# Shaping a minibinder against a YfbU family protein

The starting design is a 91-residue minibinder that rests its second and fourth helices against a YfbU family protein from an unclassified Psychrobacter.

Starting binder: VDADDIDFDDALERLLELAREYERDKKFAALAQIFAILRRVDPDEREEAVEAILKKFPGNDDLKFRLRRFLENERKRGRRRGDDDDADDDD

Target: MNFTDTERVILANQYEILAKLDNEQAYLDLAENLRDGHEWIYDQKISISPIFNKEQSDFVVSILELYEVIQSSFDALSDKGSLTEDRVKFPGFDGNNEGDYKRFFSALVKNQQFAHVNANTNSHMQKISTYKHMLGKWESLGKGYELSLDDIEAIFDR

In silico complex, binder last:
Amino acid sequence: MNFTDTERVILANQYEILAKLDNEQAYLDLAENLRDGHEWIYDQKISISPIFNKEQSDFVVSILELYEVIQSSFDALSDKGSLTEDRVKFPGFDGNNEGDYKRFFSALVKNQQFAHVNANTNSHMQKISTYKHMLGKWESLGKGYELSLDDIEAIFDR
Amino acid sequence: VDADDIDFDDALERLLELAREYERDKKFAALAQIFAILRRVDPDEREEAVEAILKKFPGNDDLKFRLRRFLENERKRGRRRGDDDDADDDD
């Protein structure tokens, strides 16, 4: 991160305030490194996540939309075949390797979006490639909003 | 309205009924029916139908997000398939 002189002063003052509120020496040390221009040191202490861009957001919203359709369609089936509620549950994202996707999904739910999707939050395995394949299958089937049993099975296949 | 089976005013009446149901129950089934009906409405009239719905539900940010998202998805889907109104997209 590249701070202007003004930003460094503002941040240093804010950390001095936090230090008084929390009685925490580490904030005073950080404020001193900001004032003294020790960029290597304060860059390690001050971090912000990269922007979650429109393509990444569109993808997460798309897979959630697909799971809404799958779950609504599953509930409407009189013959569910071998499908179970667990099979149609949204697996989430891998907390270790897909953490930014996982955090964005959590943020959507906090903002009252997709809160009714039956979901896990941590899939404990990478899912992005699988979800992209599923979205391709859904599109090839016509992106319908009422899926047959065969449609749902095709979307999950491979 | 020429190639579609659904008259615009009849579609809008049903869409408003489903939107009230969705606002009440938050169930995706009602939203899915809204999308199915909108997909059958003349593509040139879809945005008008969505704006008419949103005018009746002015404080419902979730419904606004879902309907505008649907319109965006349908525009993308139409460009890829080439079987929607692309043959008449510039008239």

On binder helix 2, Phe28 lies against the target's Glu68, Val69 and Ser72, while Phe35 and Arg39 meet a target loop carrying Tyr145. From helix 4, Phe65 touches the target's Gln113 and Phe114, and Arg66, Arg69, Lys76 and Arg80 pair with acidic target residues.

All structures and binding outcomes here are computed, and none has been checked by experiment. Each candidate is made from the best design so far and compared with it, and only improvements are carried forward.

## Candidate 1

The binder's Glu74 grazes target Tyr145, and its Arg80 forms a salt bridge with target Glu139. Is it true that Glu74 to Ser with Arg80 to Thr would leave predicted binding unaffected?

No, predicted binding drops. Neither shorter side chain keeps a steady contact, and binder Phe70 comes off Tyr145. The lost salt bridge may contribute, but the two mutations are not tested separately.

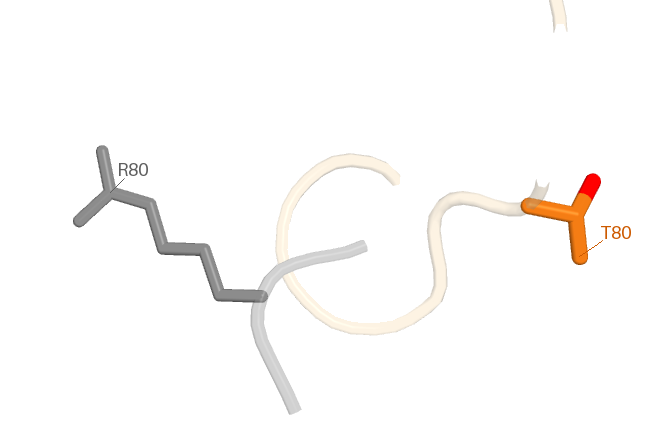
Arg80 to Thr, with the old binder laid onto the new pose, the old side chain gray and the new one orange; target residues, otherwise blue, are too distant to draw. Dashes in these pictures mark polar contacts in a single prediction; some don't hold up in repeat predictions, and the text doesn't count them.

## Candidate 2

Ala36, on binder helix 2, has no steady contact with the target. Is predicted binding better after Ala36 to Ile, or not?

Not better: it is far worse, and the binder cannot be placed reliably. The larger, branched side chain may fit poorly in this particular design, though there are no contacts to confirm that.

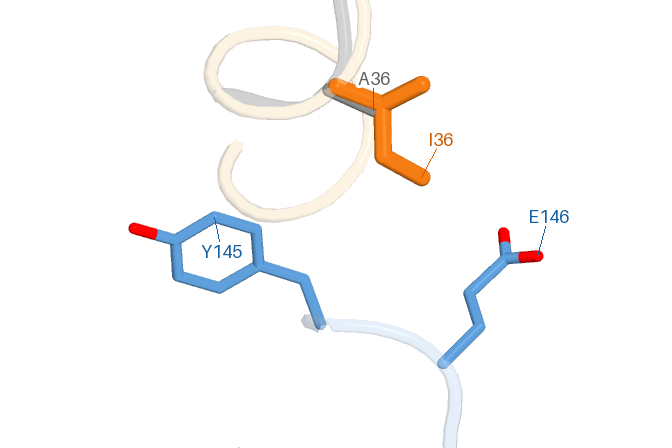
Ala36 to Ile, laid onto the earlier design's pose beside target Tyr145 and Glu146.

## Candidate 3

The binder's Asp25 (helix 1) and Ala52 (helix 3) make no lasting target contact, while its Phe65 rests on target Gln113 and Phe114. Going by the prediction, would I regret ordering Asp25 to Thr, Ala52 to Arg and Phe65 to Trp together?

No, predicted binding improves, and all three are kept. Trp65 has the same partners, Thr25 and Arg52 stay off the target, and binder Arg66 stops leaning on Phe114. The broader indole ring may cover this patch better, but the gain belongs to the set.

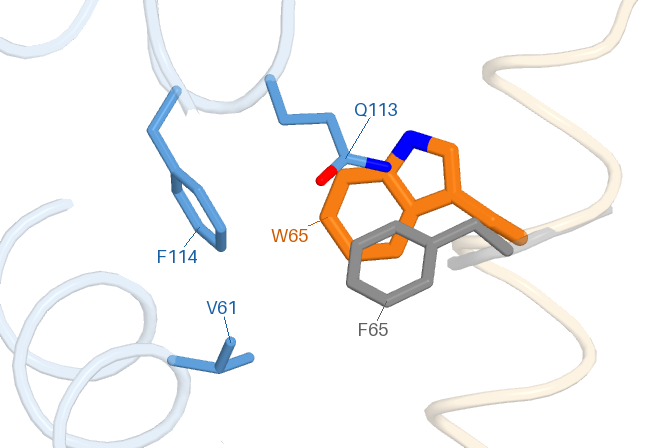
Phe65 to Trp, with target Val61, Gln113 and Phe114.

## Candidate 4

Binder Phe28 lies across Glu68, Val69 and Ser72 on a target helix. True or false: Phe28 to Met changes predicted binding very little.

False; it deteriorates sharply, and no trustworthy pose emerges. Methionine is still hydrophobic, so the site probably depends on the flat, rigid shape of the ring.

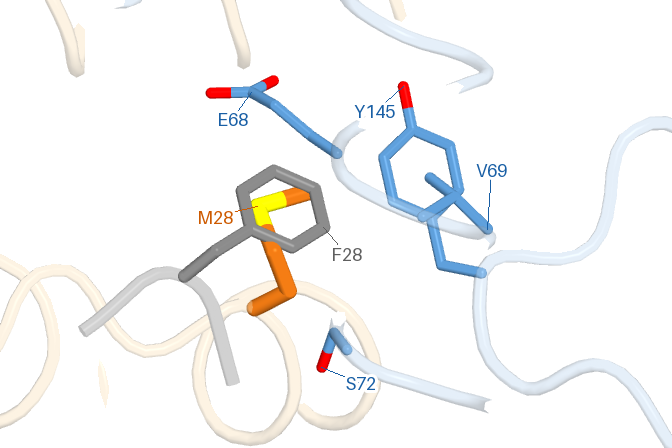
Phe28 to Met, with target Glu68, Val69, Ser72 and Tyr145.

## Candidate 5

Arg81 sits just beyond binder helix 4, with no regular target partner. Does Arg81 to Lys bring about stronger predicted binding?

No; it roughly matches the best design so far, so Arg81 stays. Lysine finds no partner either, and a swap that preserves charge outside the interface plausibly has little to alter.

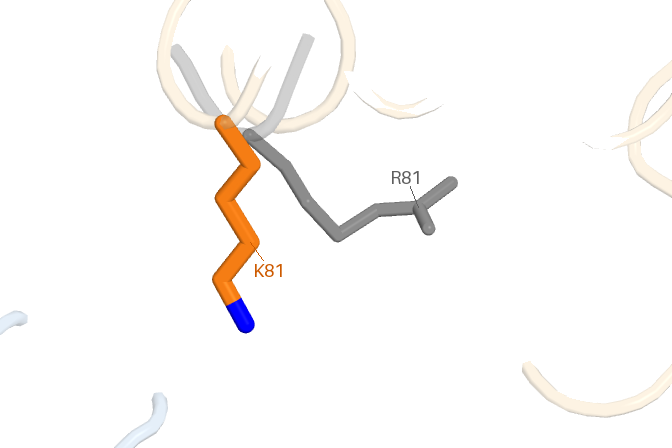
Arg81 to Lys, with no target residue near enough to draw.

## Candidate 6

The binder's Ala32 and Ala36 skim target Tyr145. Its Arg69 forms salt bridges with target Asp58 and Glu65, hydrogen bonds to Ser62 and lies against Val61. Is it true that Ala32 to Pro, Ala36 to Pro and Arg69 to Leu would leave modelled binding unaffected?

No, it falls steeply, leaving no dependable placement. Proline lacks the backbone NH that a helix uses for hydrogen bonding, and leucine cannot pair with acids. Either problem could be enough.

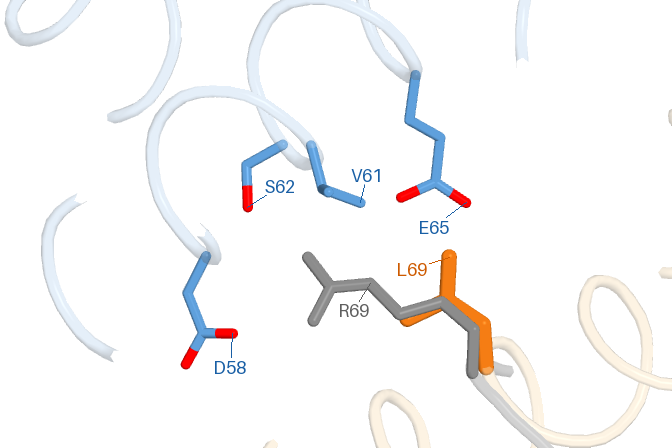
Arg69 to Leu, with target Asp58, Val61, Ser62 and Glu65.

## Candidate 7

Asp91 ends the binder's acidic tail and has no stable hold on the target. Is computed binding better after Asp91 to Asn, or not?

Not better; it is about the same, and the mutation is set aside. Asn91 is equally unengaged, which suggests that this charge matters little.

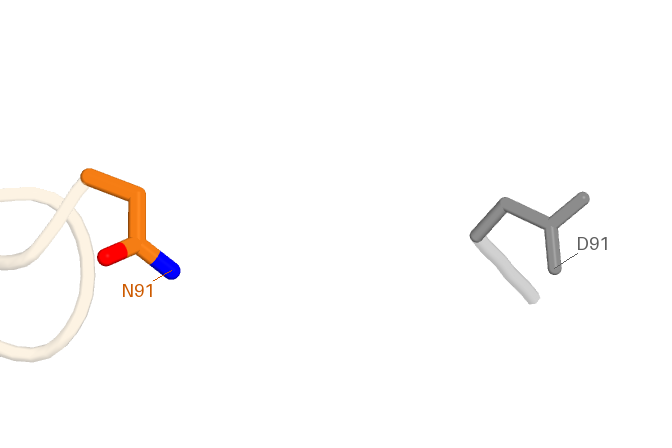
Asp91 to Asn, with the old binder laid onto the new pose and no target residue close enough to show.

## Candidate 8

Target Tyr145 is touched lightly by binder Ala32 and more fully by binder Phe35 and Phe70. Would the prediction make me regret ordering Ala32 to Val, Phe35 to Val and Phe70 to Tyr?

Probably; predicted binding gets worse. Both valines contact Tyr145, and Val32 also reaches target Glu146, but Tyr70 disengages. Binder Arg39 loses Tyr145, and binder Asn73 loses its hydrogen bond to target Glu65. Although binder Phe28 now reaches Tyr145, the rearranged cluster seems to enclose that ring less well.

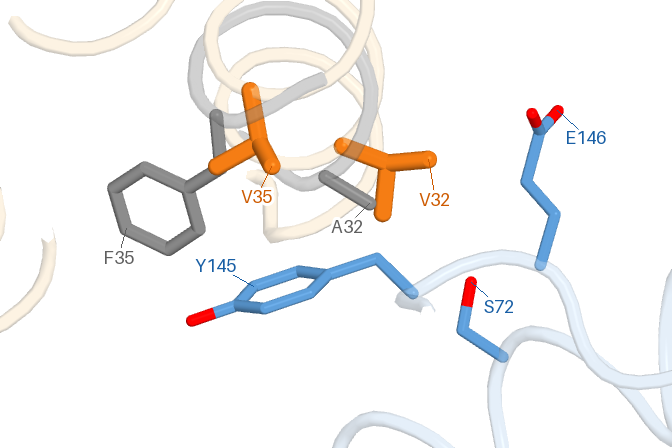
Ala32 to Val and Phe35 to Val, with target Ser72, Tyr145 and Glu146.

## Candidate 9

The ring of binder Phe28 still covers target Glu68, Val69 and Ser72. True or false: Phe28 to Val changes modelled binding very little.

False; it becomes much worse. Valine keeps those neighbours and adds Tyr145, but the binder shifts, and its Arg39 loses hydrogen bonds to target Tyr145 and the backbone of Gly142 and Lys143. The shorter side chain may reach the surface only by pulling the binder out of register, a cost that new contacts nearby do not repay.

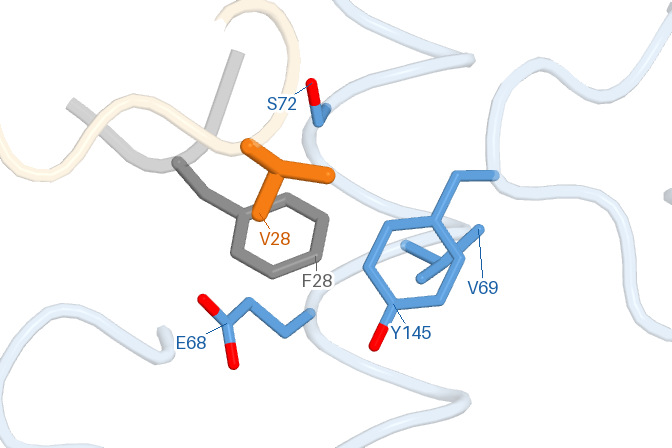
Phe28 to Val, with target Glu68, Val69, Ser72 and Tyr145.

## Candidate 10

Binder Arg69 bridges target Asp58 and Glu65 and also contacts Val61 and Ser62. Does Arg69 to Glu bring about stronger predicted binding?

No, it weakens greatly. Glu69 gives up those interactions and puts a negative charge beside Glu65. Other contacts go too, including that of binder Trp65 with target Gln113. Replacing attraction with repulsion in an acidic patch is the likely cause.

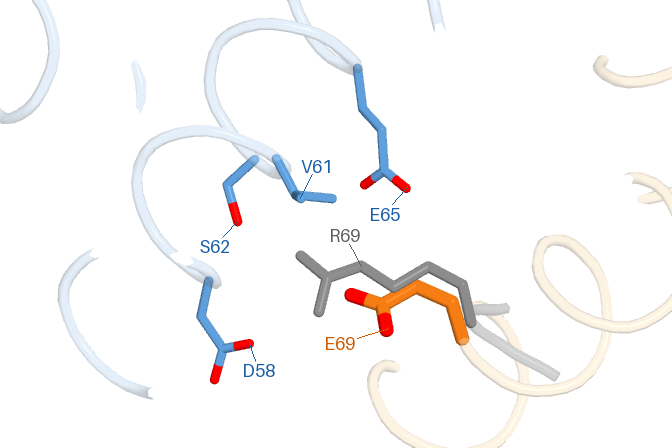
Arg69 to Glu, with target Asp58, Val61, Ser62 and Glu65.

## Candidate 11

The binder's Phe28 covers the patch around target Val69, its Arg69 pairs with target Asp58 and Glu65, and its Arg77 brushes target Gly142. Is it true that Phe28 to Ala, Arg69 to Lys and Arg77 to Leu would leave computed binding unaffected?

No, it drops heavily, and the binder's position becomes uncertain. Given the earlier substitutions at position 28, losing the ring could suffice. This candidate therefore cannot tell us whether lysine can stand in for Arg69.

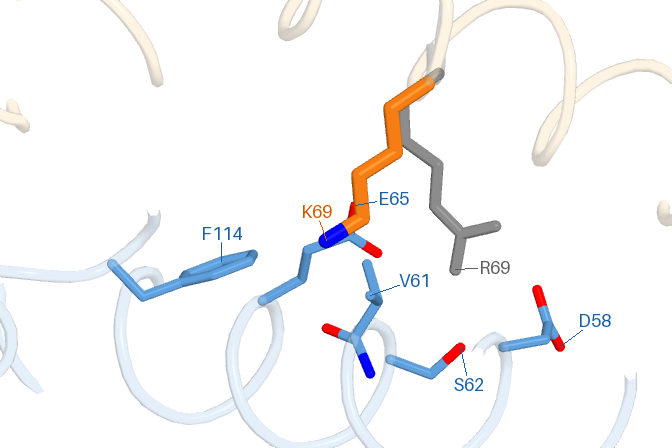
Arg69 to Lys, laid onto the earlier design's pose, with target Asp58, Val61, Ser62, Glu65 and Phe114.

## Candidate 12

In the best design so far, binder Ala36 just reaches target Tyr145. Is predicted binding better after Ala36 to Ile, or not?

Better, yes, and Ile36 is kept. It settles against target Tyr145 and Glu146, and binder Gln33 gains a hydrogen bond to Glu146, while binder Arg39 loses its own to Tyr145. Isoleucine appears to fill space that alanine leaves open.

The same mutation fares very badly in candidate 2, which lacks Thr25, Arg52 and Trp65. Its value seems to depend on the surrounding sequence, though the contacts do not show why.

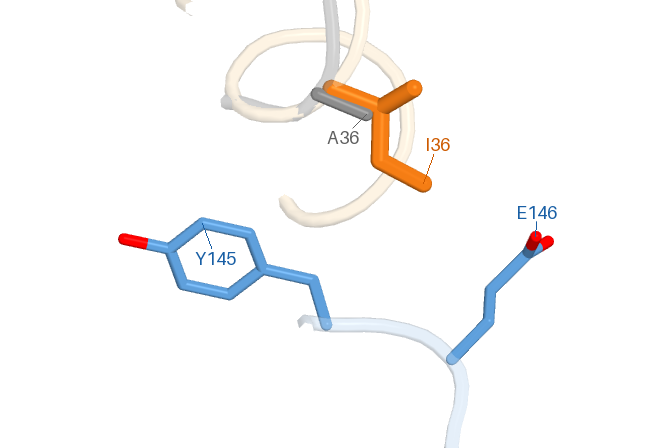
Ala36 to Ile, with target Tyr145 and Glu146.

## Candidate 13

Binder Phe35 presses against target Tyr145. Is Phe35 to Gln something I'd regret ordering, judging by the prediction?

Probably; modelled binding gets worse. Gln35 still touches Tyr145, and binder Arg39 regains its hydrogen bond there. A flexible, polar amide is presumably a poorer partner for the tyrosine than another aromatic ring.

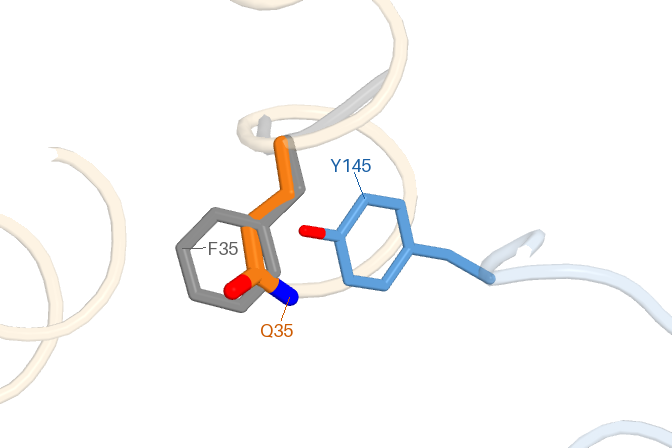
Phe35 to Gln, with target Tyr145.

## Candidate 14

Glu72 lies within binder helix 4 and now has no persistent target contact. True or false: Glu72 to Pro changes predicted binding very little.

False; it deteriorates severely. Pro72 is also off the target, yet the binder moves and its Arg69 loses target Asp58, Val61 and Ser62. Proline probably distorts the helix a turn away from that arginine, showing how a position without contacts can still matter.

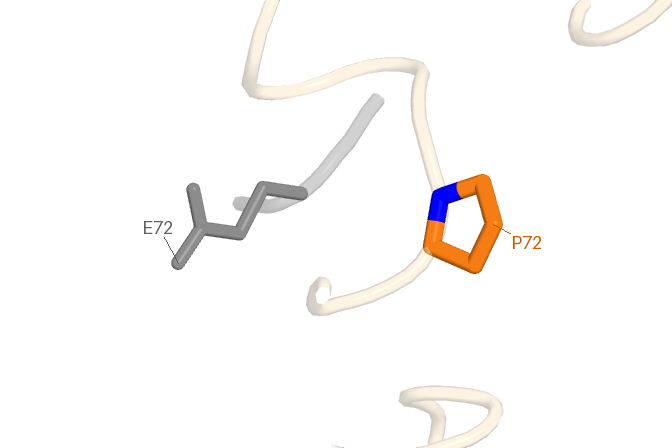
Glu72 to Pro, with the old binder laid onto the new pose and no target residue within drawing range.

## Candidate 15

The binder's Ile36 sits against target Tyr145 and Glu146, and its Glu74 grazes Tyr145. Does Ile36 to Arg with Glu74 to Leu bring about stronger computed binding?

No, it weakens by a wide margin. Arg36 forms a salt bridge with Glu146, and binder Arg77 gains one with target Glu139, but neither mutated residue holds Tyr145. Exposed ion pairs may be poor compensation for hydrophobic packing, although Leu74 could share the blame.

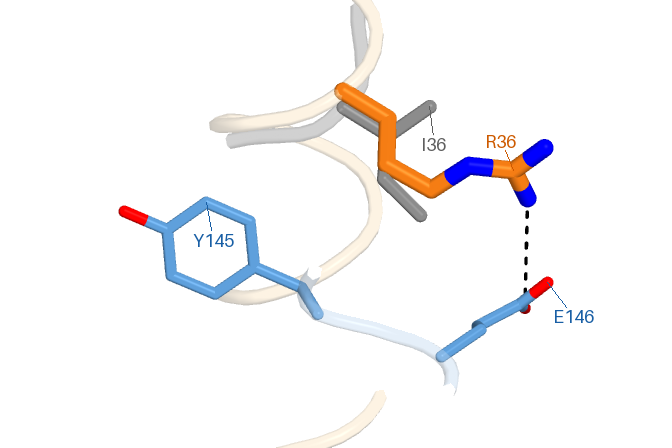
Ile36 to Arg, with target Tyr145 and Glu146.

## Candidate 16

The binder's Ala29 lightly touches target Ser72, and its Gln33 hydrogen bonds to target Glu146. Is it true that Ala29 to Pro with Gln33 to Lys would leave predicted binding unaffected?

Yes, essentially unaffected, and neither is kept. Pro29 still brushes Ser72, Lys33 only skims Glu146, and binder Arg39 recovers its hydrogen bond to target Tyr145. Proline is probably tolerated because it sits near the start of helix 2, where its missing NH is not needed.

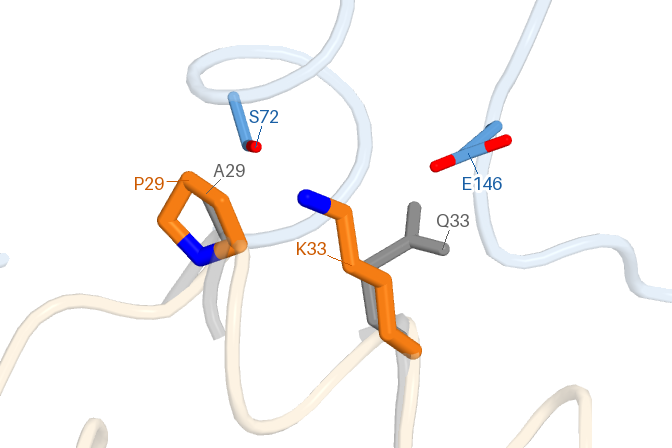
Gln33 to Lys and Ala29 to Pro, with target Ser72 and Glu146.

## Candidate 17

Arg66, on binder helix 4, forms a salt bridge with target Glu68. Is modelled binding better after Arg66 to His, or not?

Not better; it is worse. His66 hardly reaches Glu68, although binder Trp65 picks up target Val61. Histidine is shorter and mostly uncharged at neutral pH, so the lost salt bridge is the likely cost.

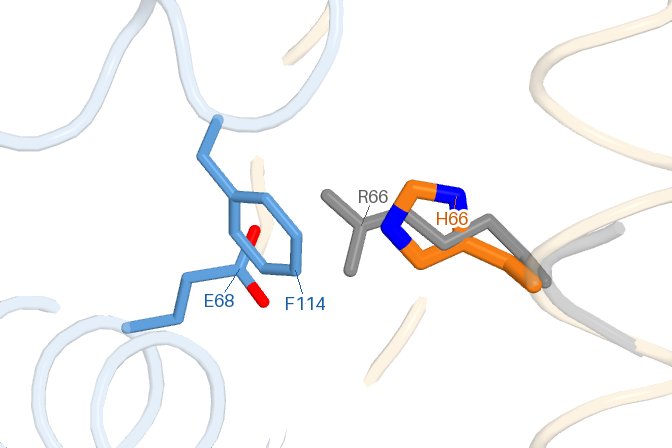
Arg66 to His, with target Glu68 and Phe114.

## Candidate 18

On binder helix 4, Asp61 has no steady target partner, and Asn73 now makes only glancing contact with target Glu65 and Lys143. Going by the prediction, would I regret ordering Asp61 to Gln with Asn73 to Val?

No, predicted binding improves, and both are kept. Gln61 stays off the target and Val73 only brushes Lys143, but binder Arg77 now lies against target Glu139 and forms a salt bridge with it. Shedding a negative charge may suit this acidic surface, or valine may help position Arg77; neither effect is isolated.

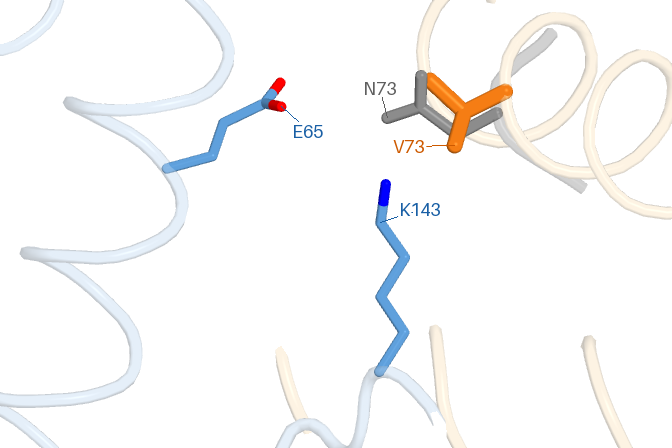
Asn73 to Val, with target Glu65 and Lys143.

## What this target wants from a binder

The best design overall is candidate 18: VDADDIDFDDALERLLELAREYERTKKFAALAQIFIILRRVDPDEREEAVERILKKFPGNQDLKWRLRRFLEVERKRGRRRGDDDDADDDD

It carries Asp25 to Thr, Ala36 to Ile, Ala52 to Arg, Asp61 to Gln, Phe65 to Trp and Asn73 to Val. Its predicted binding is far better than that of the start, and its interface is modelled with confidence.

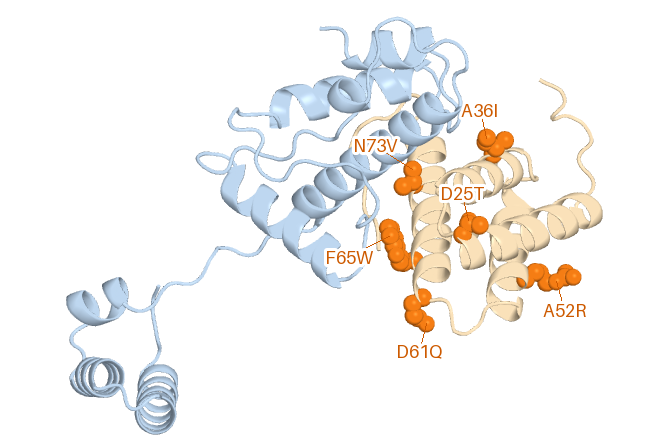
The whole final complex, with the target pale blue, the binder pale orange and the side chains that differ from the start as orange spheres.

On binder helix 2, the predictions favor aromatic and hydrophobic packing. Phe28 suits the target's Glu68, Val69 and Ser72, while Phe35 and Ile36, joined by Phe70 from helix 4, gather around target Tyr145. Ile36 helps only in the version that already has Thr25, Arg52 and Trp65. Binder Arg39 holds the backbone of the same target loop.

On helix 4, they favor long, positive side chains facing the target's acids: Arg69 for Asp58 and Glu65, Arg66 for Glu68 and, on less direct evidence, Arg77 for Glu139. A large aromatic at binder position 65 fits against target Gln113 and Phe114.

The predictions argue against replacing the rings at binder positions 28 and 35, reversing the charge at 69, removing it at 66 or putting proline in the middle of an interface helix. Conservative changes in the tail make little predicted difference, and a new salt bridge is no assurance of a gain when packing on target Tyr145 is lost along the way.